# An antibody Fv against L-dopachrome isomerase, substitution by substitution

The surface this antibody Fv covers on a bacterial L-dopachrome isomerase is a patchwork of loops and helical segments. It takes in the N-terminal methionine, a stretch where a proline and a tyrosine sit among charged side chains, and a C-terminal loop carrying two aromatic residues. Every structure and binding outcome here comes from computation, not measurement.

Target sequence: MPFIKVQTNQKVKKEEELLKKLSAEMAEQLGKPESYIMTALEAELKMTFGGSTEKTAFIEVKSIGLKQSMTEELSQFICEFMEKELEIEQDRIYIEFADAPGAMWGWDGGTF

Starting Fv: VH: EVTLKESGPALVKPTQTLTLTCTFSGFSLSTAGYIDGWIRQPPGKALEWLANIQWSDRKDYNPSLKNRLTISKDTSKNQVVLTMTNMDPVDTATYYCAREEGFGLDVWGQGTMVTVSS VL: DIQMTQSPSSLSASVGDRVTITCLASEDVGDLVAWYQQKPGKAPKLLIYANHRLHSGVPSRFSGSGSGTDYTLTISSLQPEDFATYYCQQNDYQAWTFGGGTKVEIK

Residues are numbered sequentially along each chain, not by an antibody scheme. Each design is compared with the parent sequence, meaning the best one found so far.

Design 1. The binder is modified through light-chain Leu32His + Arg53Asn, and its predicted affinity falls sharply. In the parent, Leu32 of CDR-L1 rests against target Met1, Tyr36 and Phe112, while Arg53 of CDR-L2 hydrogen-bonds to the backbone of target Trp107 and Asp108. The variant cannot be placed reliably on the target. A polar ring may suit the greasy patch poorly, or asparagine may be too short to reach the loop.

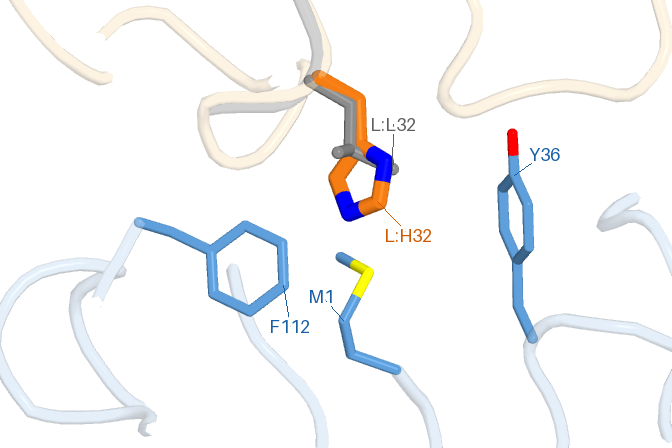
Light-chain Leu32His is overlaid on the parent's pose, with the old side chain gray, the new one orange, and target Met1, Tyr36 and Phe112 blue. These views use one predicted model apiece and draw its polar contacts as dashes; the text goes by what most predictions agree on, which may be fewer bonds.

Design 2. The outcome of heavy-chain Gln54Glu + Ser56Thr is a large predicted gain in binding. In CDR-H2, Glu54 keeps glutamine's contact with target Pro33 and its hydrogen bond to the Glu34 backbone, then adds packing against target Glu34 and hydrogen bonds to Ser35. Position 56 only grazes the target either way, so the carboxylate, a good hydrogen-bond acceptor, is the likelier contributor. Heavy-chain Arg58 also gains a salt bridge to target Glu28. Both substitutions carry forward.

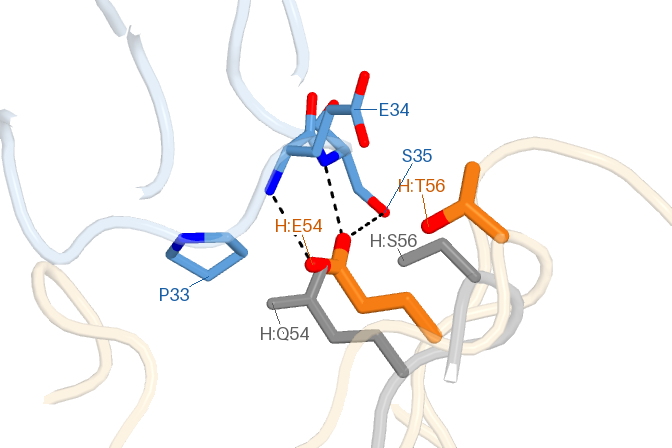
Heavy-chain Gln54Glu + Ser56Thr is shown with target Pro33, Glu34 and Ser35.

Design 3. The light-chain Asp92Leu + Gln94Phe variant is expected to bind more strongly than the parent sequence. In CDR-L3, position 92 trades a salt bridge with target Lys32 for packing against that lysine and target Ile64. Phe94 retains the backbone hydrogen bond to target Gly31 and covers Lys32 as well as Pro33. Burying the lysine's hydrocarbon stem may be worth more than pairing its charge. Both substitutions are kept.

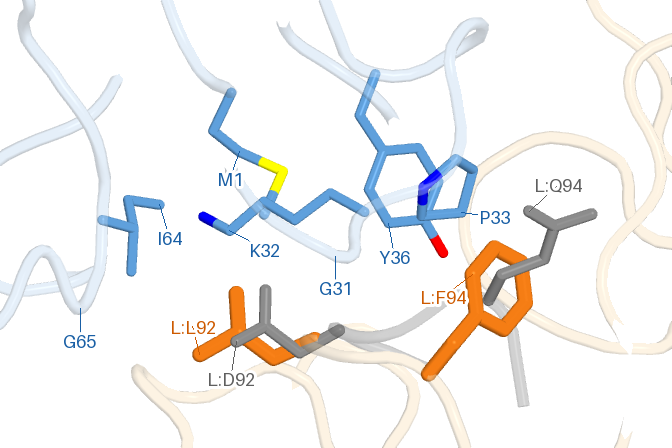
Light-chain Asp92Leu + Gln94Phe is shown with target residues including Gly31, Lys32, Pro33 and Ile64.

Design 4. The substitutions heavy-chain Gly33Thr + light-chain Gly30Met reduce predicted affinity. Thr33, like the glycine, merely brushes target Ser35. Met30 reaches target Ile64 and Gly65, but light-chain Asp31 loses target Gly102, and light-chain Tyr93 loses target Leu30 and Met70. The added bulk may displace neighbouring residues.

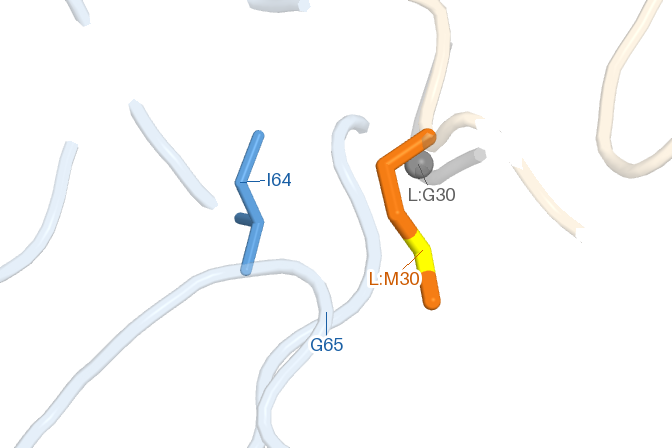
Light-chain Gly30Met is shown beside target Ile64 and Gly65.

Design 5. With heavy-chain Phe103Ala + light-chain Arg53Tyr + Tyr93Leu + Phe94His, computed affinity drops steeply, and no dependable binding arrangement emerges. In the parent, Phe103 of CDR-H3 nestles among target Met1, Tyr36, Trp107 and Phe112, a space alanine cannot fill. Arg53 has a salt bridge to target Asp108 that tyrosine cannot form, and both replaced CDR-L3 rings lie against target Lys32. No single substitution can be blamed.

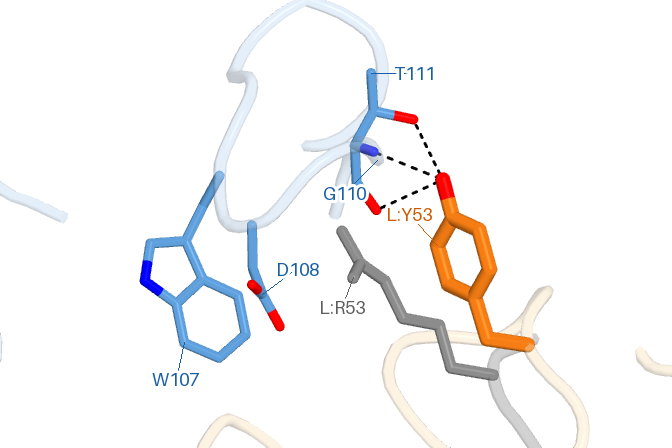
Light-chain Arg53Tyr is shown with target Trp107, Asp108, Gly110 and Thr111.

Design 6. The outcome of heavy-chain Phe103His + light-chain Phe94Leu is no real change in predicted binding. His103 touches the same hydrophobic cluster as phenylalanine, and Leu94 preserves the backbone bond to target Gly31 and the packing against Lys32 and Pro33. Both sites seem to accept another side chain that covers similar ground. The parent sequence stays.

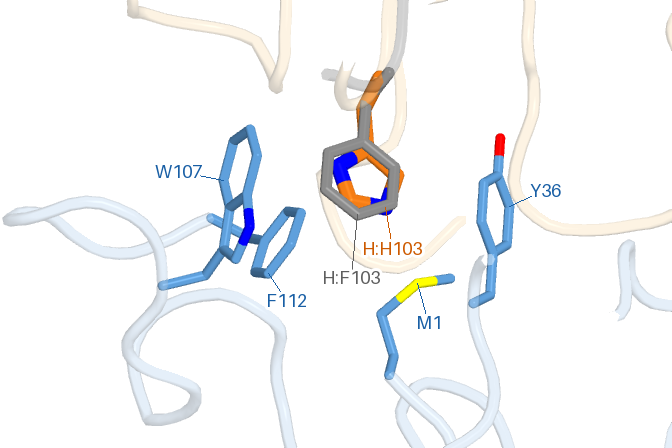
Heavy-chain Phe103His is shown among target Met1, Tyr36, Trp107 and Phe112.

Design 7. The heavy-chain Glu100Asp + light-chain Leu92Phe variant is expected to bind on par with the parent sequence. The shorter Asp100 loses the hydrogen bond to target Tyr36, while Phe92 adds target Met1 to leucine's contacts. A loss and a gain may cancel, or neither may matter much. Neither substitution is kept.

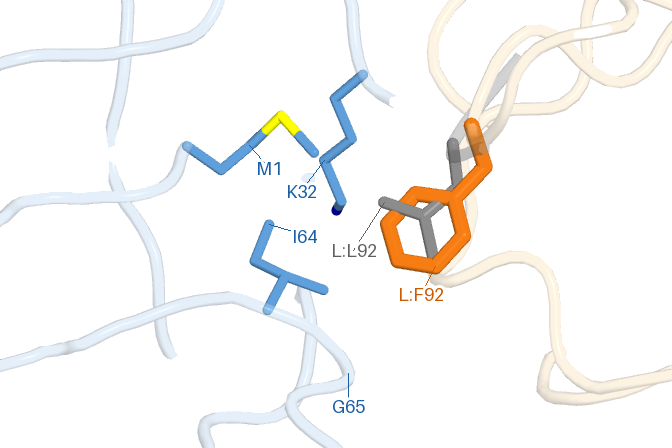
Light-chain Leu92Phe is shown with target Met1, Lys32, Ile64 and Gly65.

Design 8. The light-chain Gly30Ala + Arg53Ser substitutions lower modelled affinity. The parent's Arg53 hydrogen-bonds to the backbone of target Trp107, Asp108 and Thr111, lies against Trp107 and Gly110, and pairs with the Asp108 charge. Serine keeps none of this, and light-chain His52 loses its own bond to target Thr111. Ala30 picks up target Ile64, but the lost hold on the C-terminal loop probably matters more.

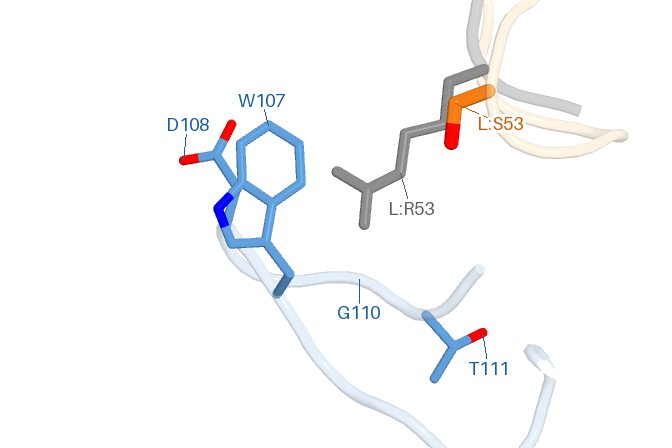
Light-chain Arg53Ser is shown with target Trp107, Asp108, Gly110 and Thr111.

Design 9. The binder is altered through heavy-chain Glu100Pro + Gly102Leu + Phe103Trp + light-chain Leu32Ile, and its predicted affinity falls. Pro100 gives up the hydrogen bond to target Tyr36, yet Leu102 gains target Trp107, Trp103 keeps phenylalanine's partners, and Ile32 adds target Ile64. These contacts do not readily explain the decline. Proline and the extra bulk may strain CDR-H3.

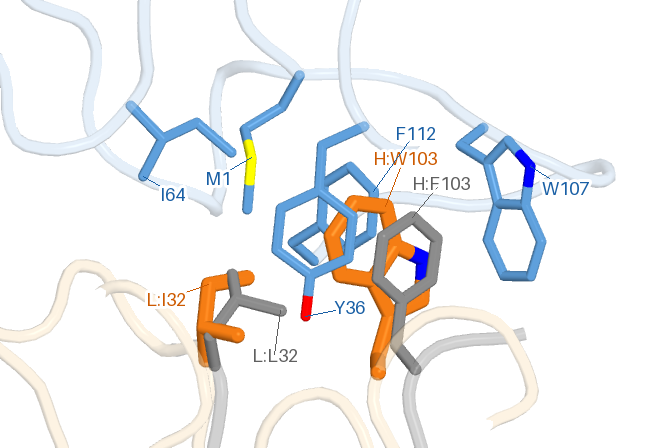
Heavy-chain Phe103Trp + light-chain Leu32Ile is shown with target Met1, Tyr36, Ile64, Trp107 and Phe112.

Design 10. The result of light-chain Leu32Gly + Arg53Ser is a large loss of predicted binding. Glycine has no side chain to lay against target Met1 and Phe112, and Ser53 only skims target Thr111. The drop exceeds that of design 8, which shares Arg53Ser, suggesting that the leucine's hydrophobic contact matters in its own right.

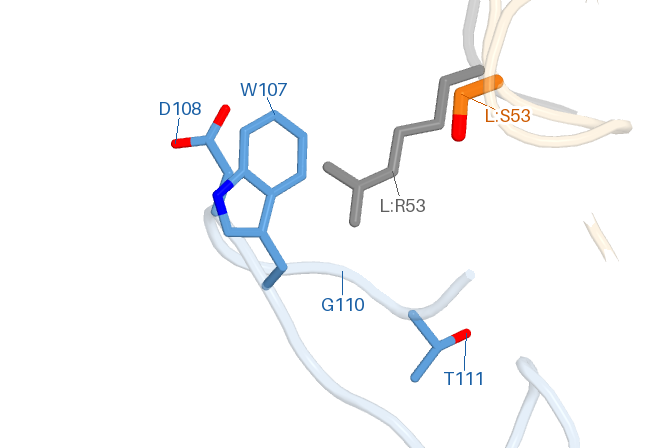
Light-chain Arg53Ser appears beside target Trp107, Asp108, Gly110 and Thr111.

Design 11. The light-chain Gly30Glu + Tyr93Asn variant is expected to bind far more weakly than the parent sequence. Tyr93 lies against target Leu30, Lys32 and Met70 and hydrogen-bonds to the Gly65 backbone, whereas asparagine hardly reaches the surface. Glu30 gains a salt bridge to target Lys32 and touches Ile64 and Gly65, but heavy-chain Arg58 loses its packing against target Ala27 and Glu28. That change on the other chain hints that the whole Fv sits differently.

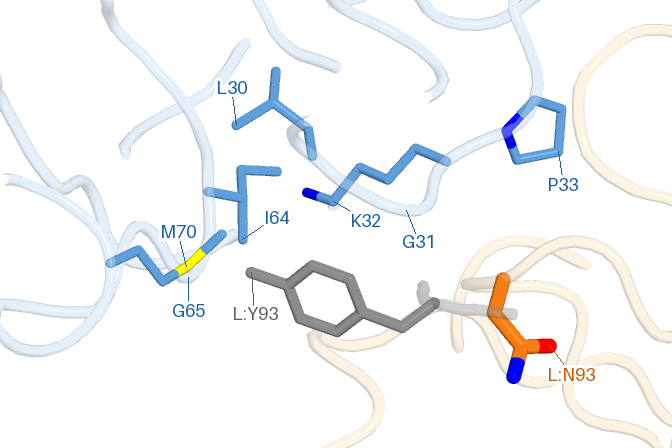
Light-chain Tyr93Asn is shown with target residues including Leu30, Lys32, Gly65 and Met70.

Design 12. The light-chain Val33Leu + Arg53Phe substitutions reduce computed affinity. Position 33 makes no lasting target contact in either form. Phe53 still lies against target Trp107 and Gly110 but cannot supply arginine's hydrogen bonds or salt bridge, which suggests that packing alone does not satisfy this loop.

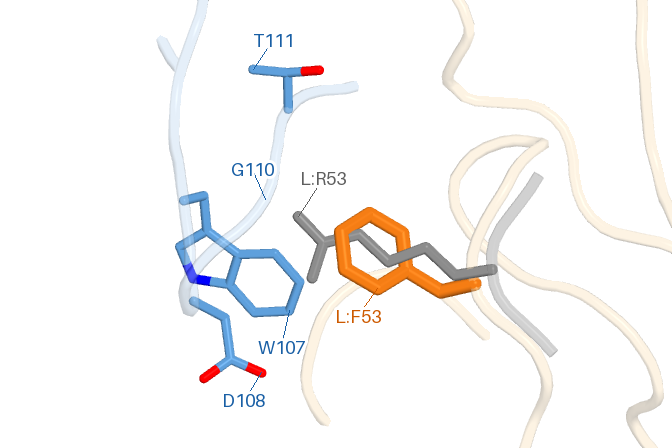
Light-chain Arg53Phe is shown with target Trp107, Asp108, Gly110 and Thr111.

Design 13. With light-chain Gly30Leu + Leu92Gln, predicted affinity declines. Gln92 exchanges packing against target Lys32 and Ile64 for a hydrogen bond to the lysine. The new leucine meets target Ile64 and Gly65 while light-chain Asp31 loses target Gly102, echoing design 4. Either crowding at position 30 or polarity at 92 could be responsible.

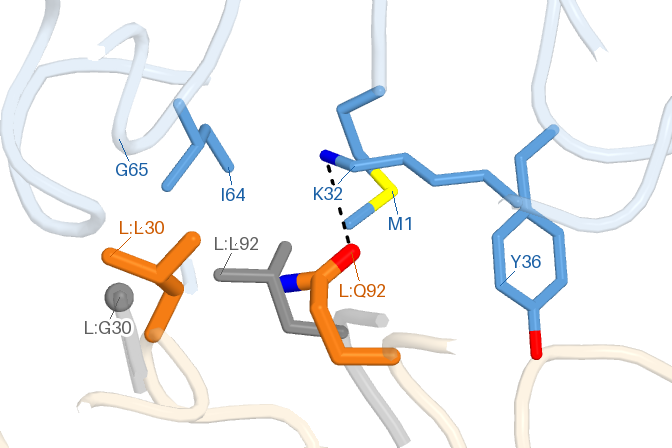
Light-chain Gly30Leu + Leu92Gln is shown with target Met1, Lys32, Tyr36, Ile64 and Gly65.

Design 14. The outcome of heavy-chain Gly102Lys + light-chain Asp31Gly + Val33Leu + Tyr93Leu is a predicted gain in binding. Lys102 settles against target Trp107, whose ring can suit a long, positively charged side chain, and heavy-chain Trp55 gains target Glu34 and Ser35. On the light chain, however, Gly31 gives up packing against target Gly102 and Phe112, Leu33 stays out of contact, and Leu93 only brushes the surface. Heavy-chain Glu54 also loses its bonds to target Ser35, so the contacts explain the gain only partly. All four substitutions carry forward.

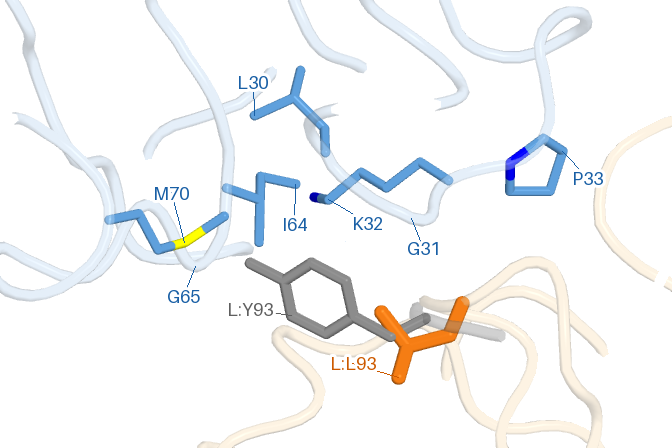
Light-chain Tyr93Leu is shown with target residues including Leu30, Gly31, Pro33 and Met70.

Design 15. The heavy-chain Glu100Asn + light-chain Leu92Ala variant is expected to bind about as well as the parent sequence. Asn100 loses target Tyr36, and Ala92 replaces packing against target Lys32 with a hydrogen bond from its own backbone. CDR-H2 may compensate: heavy-chain Glu54 and Thr56 gain hydrogen bonds to target Ser35 and Glu34 respectively, although heavy-chain Trp55 loses its packing there. The parent sequence stays.

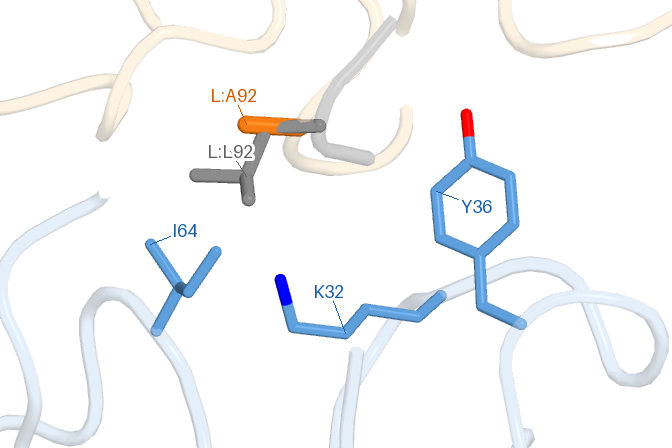
Light-chain Leu92Ala is shown with target Lys32, Tyr36 and Ile64.

Design 14 is the best overall, with a confidently modelled interface and far stronger predicted binding than the start. It carries heavy-chain Gln54Glu + Ser56Thr + Gly102Lys and light-chain Asp31Gly + Val33Leu + Asp92Leu + Tyr93Leu + Gln94Phe.

Final Fv: VH: EVTLKESGPALVKPTQTLTLTCTFSGFSLSTAGYIDGWIRQPPGKALEWLANIEWTDRKDYNPSLKNRLTISKDTSKNQVVLTMTNMDPVDTATYYCAREEKFGLDVWGQGTMVTVSS VL: DIQMTQSPSSLSASVGDRVTITCLASEDVGGLLAWYQQKPGKAPKLLIYANHRLHSGVPSRFSGSGSGTDYTLTISSLQPEDFATYYCQQNLLFAWTFGGGTKVEIK

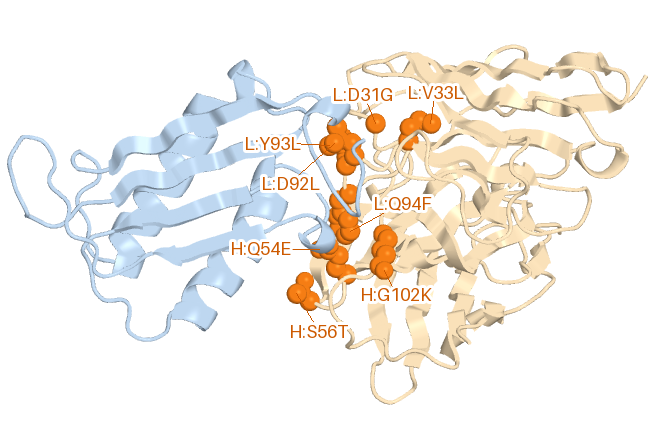
The final complex is shown with the target pale blue, the binder pale orange, and side chains that differ from the start as orange spheres.

What does this target want? Substitutions always come in groups here, so each preference is an inference. At the target's C-terminal loop, the predictions favor light-chain Arg53, which combines reach, hydrogen bonding and positive charge. For the hydrophobic cluster of target Met1, Tyr36, Trp107 and Phe112, they favor light-chain Leu32 and a modest ring, phenylalanine or histidine, at heavy-chain 103, with heavy-chain Lys102 a plausible addition.

Along target Gly31 to Ser35, they favor heavy-chain Glu54 and nonpolar side chains at light-chain 92 and 94, with some freedom in size. Heavy-chain Glu100 and light-chain Tyr93 appear replaceable in some combinations despite their contacts. The predictions argue against replacing light-chain Arg53, stripping the side chains that cover the hydrophobic cluster, or enlarging light-chain Gly30, where every replacement tried adds contacts yet belongs to a design with weaker predicted binding.